# Nanobody variants against an RNA-binding S4 domain-containing protein

The target is an RNA-binding S4 domain-containing protein, possibly a single domain of it: MEIIKIKDEFIKLGQVLKLAGWVGSGLDAKMVILDGLVKVNGEIVLQRGKKIYQGDIVEFDGKSLKVQN

Starting nanobody, numbered sequentially along the chain: EVQLVESGGGVVQPGGSLRLSCAASGFSDDSDIMYWYRQAAGIERELIASIFDESSTMYVKSVKGRFTISRDNSENTMYLQMNSLRAEDTGLYYCAKMANLDDDDDPNWGETQIYWGQGTLVTVSS

Here is the predicted structure of the unmutated complex.
């Protein structure tokens, strides 16, 4: 499980996918999120602007990461 | 014209340190995600670290704790501080930038892509 370190309160879901290198463009991020392929804390999230906080776990395509400070 | 220029590569002994720089110019968007990739001979380019804005980072396990990514948005420059270098860190190091952060209303939405620098060579050898 990979770790994204943030100093701000949150990072948006679309940015998480791009920062992790799991998608190659913003369009890719939007499409996979809207297709219901991304989970946050085990639940499908359809909003790429979803705020992802410290301790949250994001999953896509069999990969997972955790956001931490 | 967009340009990414890496510098700071060189030859260093195991256990040594190097600091890489990547100067970005000509980008018309405010993409805040930049990356360091590396490529060893005979291997595909691999992501090693990334940074969003000046504060949010991700490292692959093989470099975490040894490498530090940072950026200075006022200078349009990203850095990679590499400490405790090992022979397996030898390779060509690429800066990359994702052009055009998503704006939900951007009519050119599907045209974003990762742009690459030319690379700077790091050799860790006794």
């Amino acid at each position: 499980m990979e770790i994204i370190k943030i100093k701000d309160e949150f990072i948006k879901l679309g940015q998480v996918l791009k920062l992790a290198g799991w998608v190659g463009s913003g369009l890719d991020a939007k499409m996979v999120i809207l297709d219901g392929l991304v989970k946050v804390n085990g639940e499908i999230v359809l909003q790429r602007g979803k705020k992802i906080y410290q301790g949250d776990i994001v999953e896509f395509d069999g990969k997972s990461l955790k956001v931490q400070n | 014209e967009v340009q990414l220029v890496e510098s700071g590569g060189g030859v260093v002994q195991p256990g040594g340190s190097l600091r890489l720089s990547c100067a970005a110019s000509g980008f018309s968007d405010d993409s805040d995600i930049m990356y360091w990739y590396r490529q060893a001979a005979g291997i595909e380019r691999e992501l090693i670290a990334s940074i969003f804005d000046e504060s949010s980072t991700m490292y692959v396990k093989s470099v975490k704790g040894r490498f530090t990514i940072s950026r200075d948005n006022s200078e349009n420059t990203m850095y990679l501080q590499m400490n405790s270098l090992r022979a397996e860190d030898t390779g060509l190091y690429y800066c990359a930038k994702m052009a055009n952060l998503d704006d939900d209303d951007d009519p050119n939405w599907g045209e974003t892509q990762i742009y690459w620098g030319q690379g700077t060579l790091v050799t860790v050898s006794s």

All structures here, and all gains, losses and ties in binding, are computed estimates rather than measurements.

## Candidate 1: D102N

Asp102, in the binder's CDR3, forms a salt bridge with target Arg48. The computed result for D102N is essentially unaltered binding, so the starting design remains the incumbent. Asn102 finds no lasting partner, which suggests that the bridge adds little in this setting.

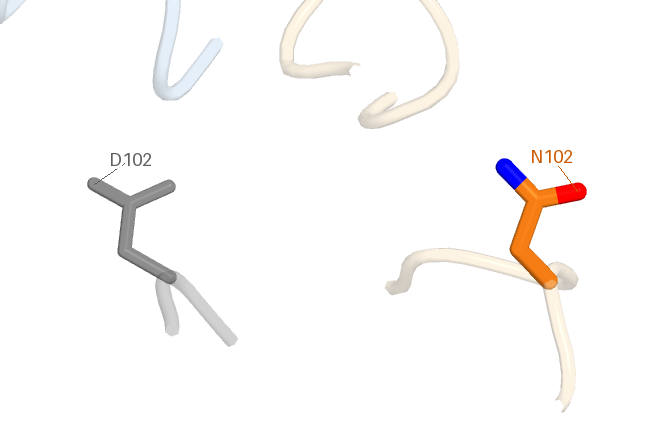
D102N, with the old side chain (gray) overlaid on the pose of the new (orange); target residues, otherwise blue, are too distant to draw. Only one of the repeated predictions is pictured each time, with dashes for its possible hydrogen bonds; a bond that most other predictions lack is treated as absent in the text.

## Candidate 2: T112V

Thr112 in CDR3 hydrogen-bonds to the backbone of target Gly26. With T112V, the binder's predicted hold is about the same, and the substitution is dropped. Val112 rests against target Asp28, while the backbones of binder Asp103 and Asp104 gain bonds to target Arg48. Gains and losses may simply cancel.

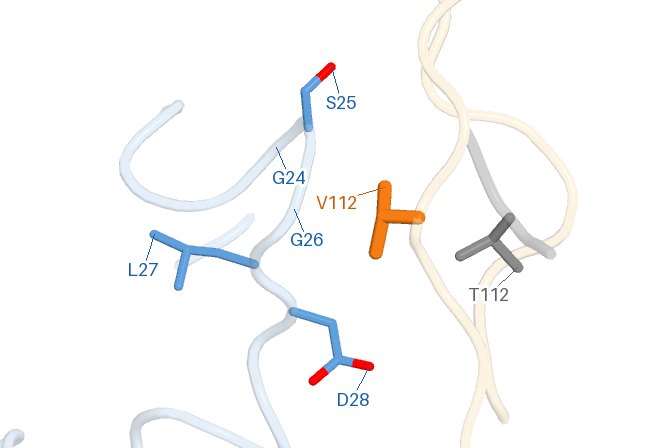
T112V beside target residues Gly24 through Asp28.

## Candidate 3: F52Y

Phe52 in CDR2 lies against target Gln15 and Leu19. The F52Y variant is predicted to bind more strongly than the incumbent, and replaces it. Tyr52 keeps both contacts and also reaches target Ile11. The slightly longer aromatic side chain probably covers this largely nonpolar patch more fully.

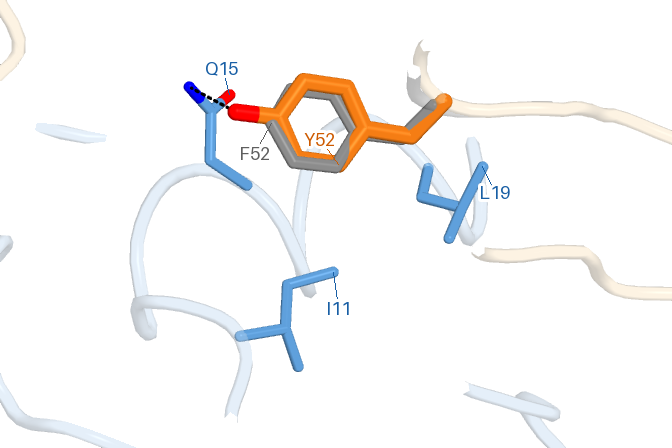
F52Y with target Ile11, Gln15 and Leu19.

## Candidate 4: Y35F

Tyr35 in CDR1 hydrogen-bonds to the backbone of target Lys18, in a helix. Computed binding for Y35F is weaker. Phe35 touches Lys18 but has no hydroxyl to make the bond. New hydrogen bonds from CDR3 apparently cannot make up for that loss and for reduced packing by binder Tyr52 and Met98.

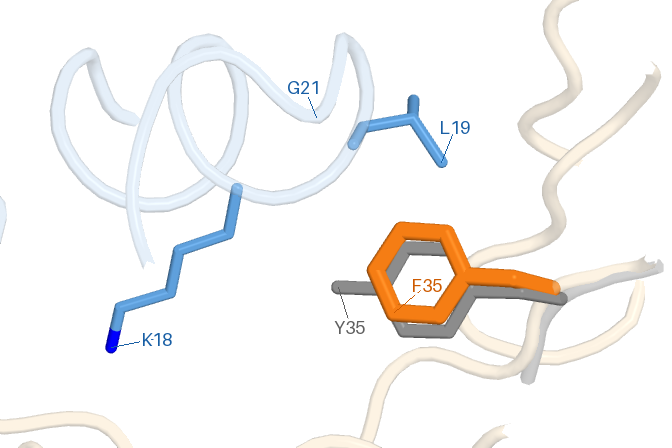
Y35F with target Lys18, Leu19 and Gly21.

## Candidate 5: W109K

Trp109 in CDR3 contacts target Lys18, Gly26, Lys30 and Arg48. With W109K, the modelled hold tightens, and the substitution is carried forward alongside F52Y. Lys109 has no stable contact with the target, so the contacts do not explain the gain. A large side chain touching the target is not necessarily helping.

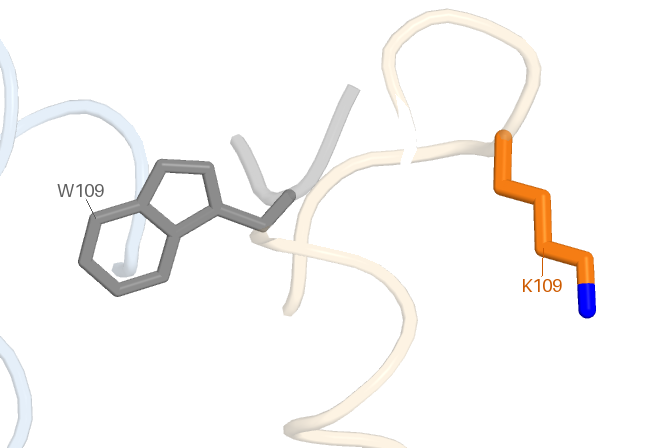
W109K, with the old binder overlaid on the new pose and no target residue within drawing range.

## Candidate 6: L101W

Leu101 in CDR3 only grazes target Gln15 and Lys18. The L101W variant is expected to bind far less strongly than the incumbent. It cannot be placed reliably on the target, so its contacts are unknown. The indole may be too bulky for the space beside the helix.

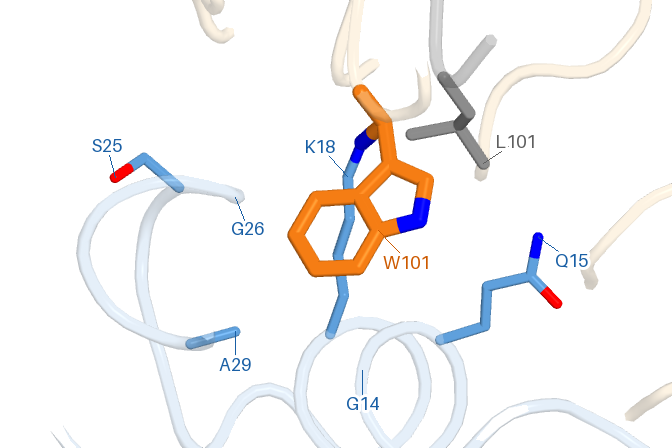
L101W with target Gly14, Gln15, Lys18, Ser25, Gly26 and Ala29.

## Candidate 7: T57E

Thr57 in CDR2 pairs backbone to backbone with Lys5 on a target strand. The calculation for T57E gives much weaker binding. Glu57 keeps that bond, but binder Tyr52 loses target Ile11, and binder Asp104 loses target Lys18 and Arg48. Beta-branched threonine may support a strand geometry that positions the rest of the interface.

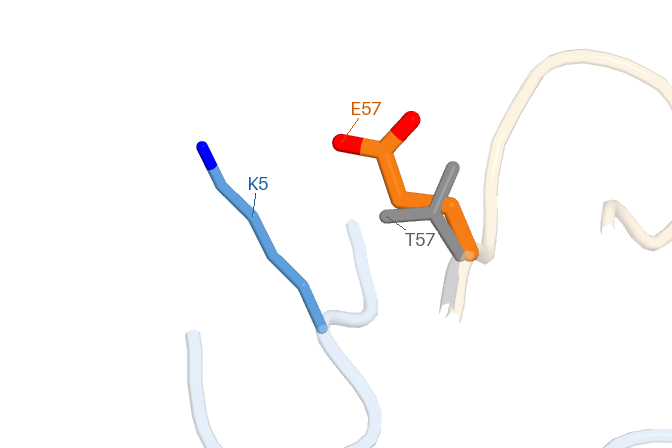
T57E opposite target Lys5.

## Candidate 8: M58F

Met58 in CDR2 sits against target Ile4 and Ala20. With M58F, the predicted hold tightens, making this the incumbent. Phe58 keeps those neighbors and adds target Glu2 and Leu19, probably filling the space between strand and helix better. CDR3 contacts also shift: binder Asp105 gains salt bridges to target Lys30 and Arg48, while binder Asp104 loses its bridge to target Lys18.

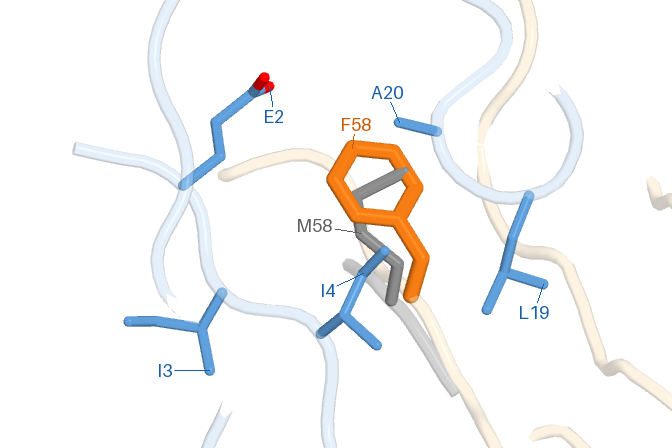
M58F with target Glu2, Ile3, Ile4, Leu19 and Ala20.

## Candidate 9: S55G

Ser55 in CDR2 pairs with the backbone of target Lys7 and hydrogen-bonds to target Asp8. In the model, the S55G variant binds far less strongly than the incumbent. No trustworthy binding arrangement emerges. Glycine removes the hydroxyl and adds flexibility, either of which could unsettle this pairing.

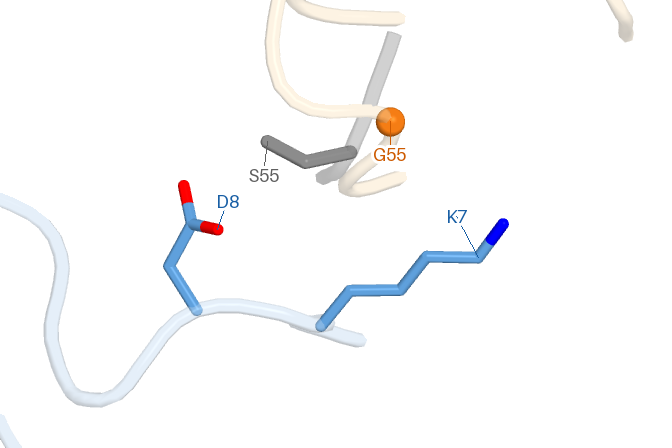
S55G overlaid on the earlier pose, near target Lys7 and Asp8.

## Candidate 10: I33F

Ile33 in CDR1 nestles against target Lys18 and Leu19. Computed binding for I33F is much weaker. Phe33 additionally reaches target Gln15, but binder Tyr52 loses target Ile11 and Leu19, and binder Asp53 approaches the like-charged target Asp8. The ring seems to gain its contact by crowding its neighbors.

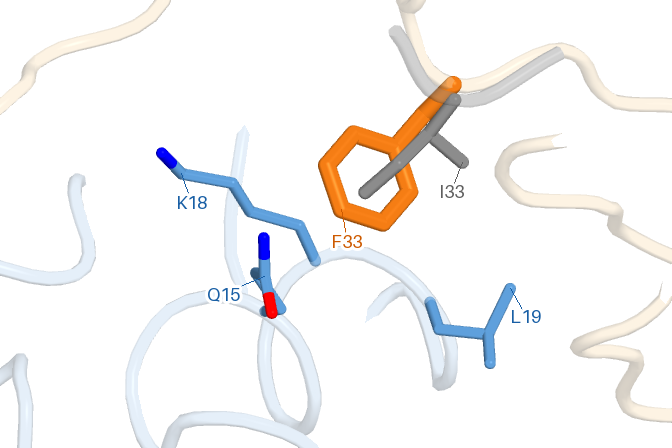
I33F with target Gln15, Lys18 and Leu19.

## Candidate 11: D102S

In the incumbent, Asp102 of CDR3 forms salt bridges with both target Lys18 and Arg48. With D102S, the predicted hold loosens sharply. Ser102 makes no persistent contact, and binder Asp105 loses its bridges too. The negative charge now appears to help anchor the loop on this basic surface.

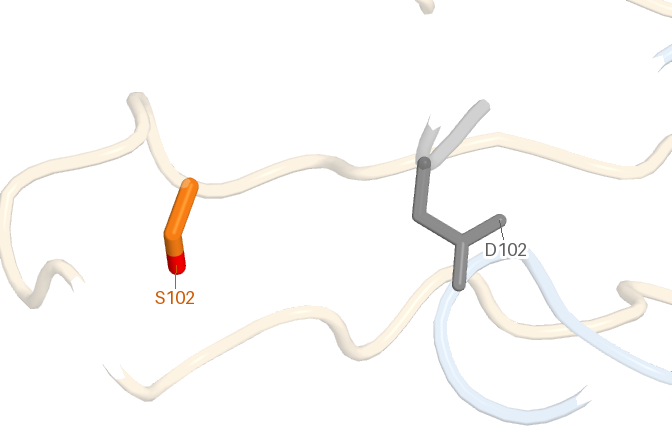
D102S, with the old binder overlaid on the new pose and no target residue near enough to show.

## Candidate 12: I33P

This substitution again replaces the CDR1 isoleucine resting on target Lys18 and Leu19. The I33P variant is predicted to bind far less strongly than the incumbent, and its placement is uncertain. Proline restricts the backbone and lacks an amide hydrogen, so it may spoil the close fit that isoleucine provides.

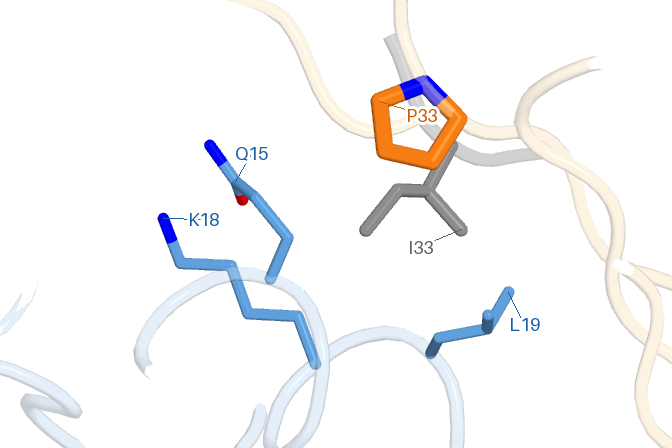
I33P overlaid on the earlier pose, with target Gln15, Lys18 and Leu19.

## Candidate 13: Y35E

Tyr35 of CDR1 now both leans on target Lys18 and bonds to its backbone. The calculation for Y35E gives much weaker binding, with no dependable structure for the complex. An acid near a lysine looks attractive, but glutamate probably reproduces neither the ring's packing nor the hydroxyl's hydrogen bond.

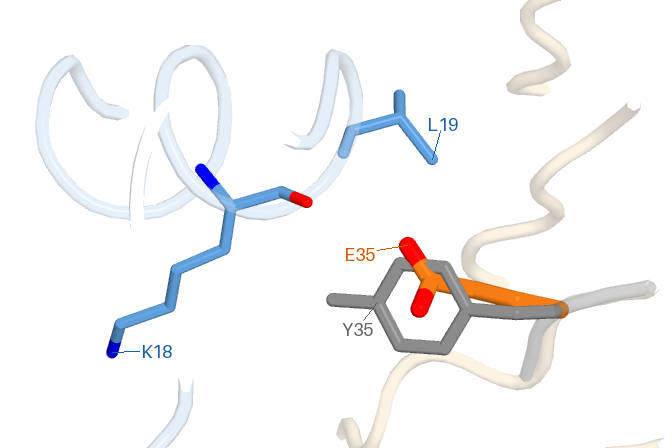
Y35E overlaid on the earlier pose, with target Lys18 and Leu19.

## Candidate 14: S56Q

Ser56 in CDR2 touches Ile6 on the target strand. With S56Q, the modelled hold loosens greatly. Gln56 keeps that contact and extends to target Ile11, while binder Tyr52 loses target Ile11 and Leu19. The longer side chain likely competes with the tyrosine for room.

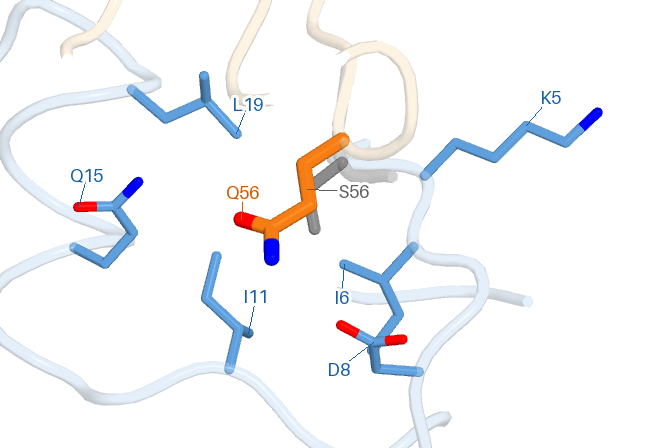
S56Q with target Lys5, Ile6, Asp8, Ile11, Gln15 and Leu19.

## Candidate 15: D104W

Asp104 in CDR3 uses its backbone to hydrogen-bond to target Arg48. The D104W variant is expected to bind less strongly than the incumbent. Trp104 merely brushes target Gln15 and Arg48, and binder Asp105 loses its salt bridges. Trading charge for bulk seems to disturb the acidic loop without adding useful packing.

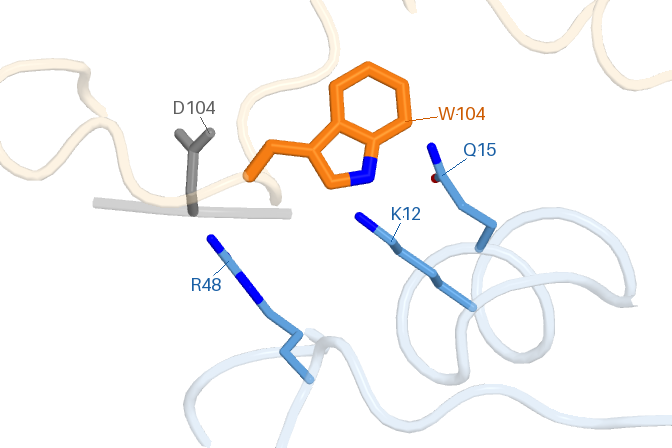
D104W with target Lys12, Gln15 and Arg48.

## Candidate 16: F58N

Phe58 in CDR2 spans target Glu2, Ile4, Leu19 and Ala20. Computed binding for F58N is far weaker, and the binder has no well-defined position on the target. Small, polar asparagine presumably cannot cover a mostly hydrophobic patch that accepts methionine and favors phenylalanine.

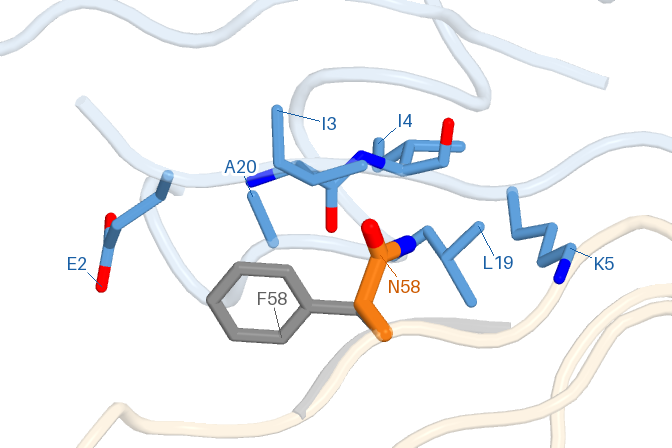
F58N overlaid on the earlier pose, with target Glu2 through Lys5, Leu19 and Ala20.

## Candidate 17: M98L

Met98 in CDR3 lies against target Lys18 and Gly24. With M98L, the predicted hold loosens considerably. Leu98 touches only Lys18, and binder Tyr35 stops packing against that same lysine. The swap looks conservative, but branched leucine probably lacks the reach and flexibility needed here.

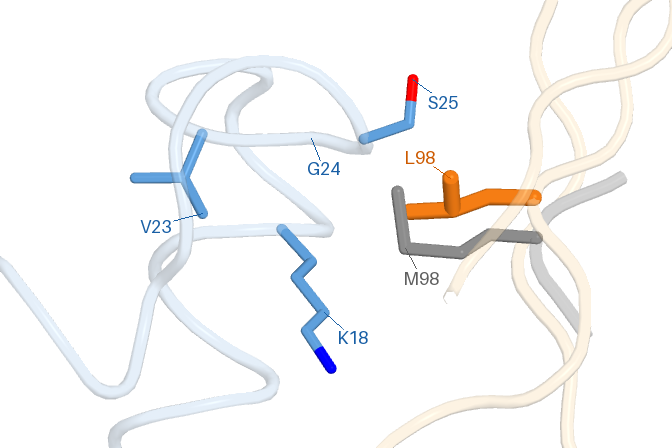
M98L with target Lys18, Val23, Gly24 and Ser25.

## Candidate 18: S55V

Ser55 of CDR2 hydrogen-bonds to the target loop at Lys7 and Asp8. In the model, the S55V variant binds less strongly than the incumbent. Val55 rests on Lys7 but makes neither bond, and new CDR3 contacts do not compensate. Together with S55G, this suggests a need for a small, polar side chain.

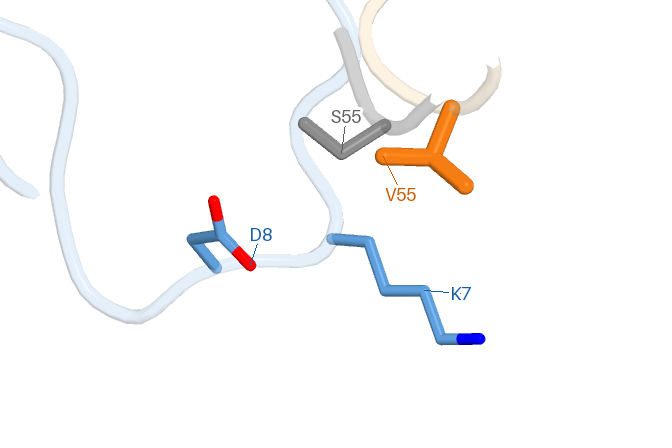
S55V beside target Lys7 and Asp8.

## Candidate 19: D102N

D102N returns, now in a binder whose Asp102 bridges target Lys18 as well as Arg48. Computed binding is weaker, and the incumbent stays. Asn102 holds neither partner despite its similar shape, pointing to charge as the useful feature. The same substitution is neutral in candidate 1, plausibly because the aspartate is less engaged there.

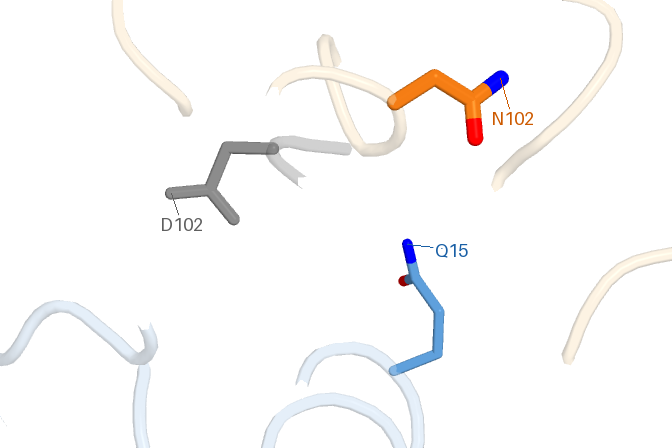
D102N near target Gln15, with the old binder overlaid on the new pose.

## What the predictions favor

The best-ranked design is candidate 8, carrying F52Y, M58F and W109K: EVQLVESGGGVVQPGGSLRLSCAASGFSDDSDIMYWYRQAAGIERELIASIYDESSTFYVKSVKGRFTISRDNSENTMYLQMNSLRAEDTGLYYCAKMANLDDDDDPNKGETQIYWGQGTLVTVSS

It is predicted to bind far better than the starting design, with moderate confidence in the modelled interface.

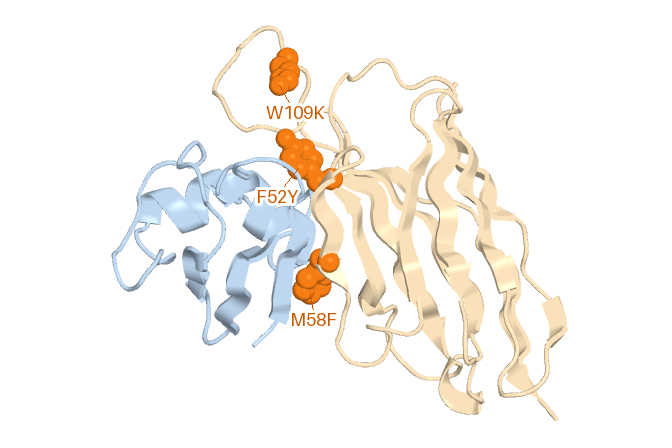
The final complex, with the target pale blue, the binder pale orange and the substituted side chains as orange spheres.

The predictions favor aromatic side chains at binder positions 52 and 58: tyrosine over target Ile11, Gln15 and Leu19, and phenylalanine between target Ile4 and the helix. Around target Lys18 and Leu19, they prefer a compact Ile33, a Tyr35 with its hydroxyl, and a flexible Met98 on the binder. Along target Lys5 to Asp8, they favor small, polar Ser55 and Ser56 followed by Thr57.

Binder Asp102 to Asp105 suit the basic surface of target Lys12, Lys18, Lys30 and Arg48, with the charge at 102 mattering in the final design. Binder position 109 does better as lysine than as tryptophan, for reasons that remain unclear.

The changes to avoid are added bulk at binder positions 33, 56, 101 and 104, proline at 33, glycine or valine at 55, glutamate at 35 or 57, and asparagine at 58. Even mild swaps such as Y35F and M98L cost predicted binding, and a new contact can be a poor trade when its neighbors lose theirs.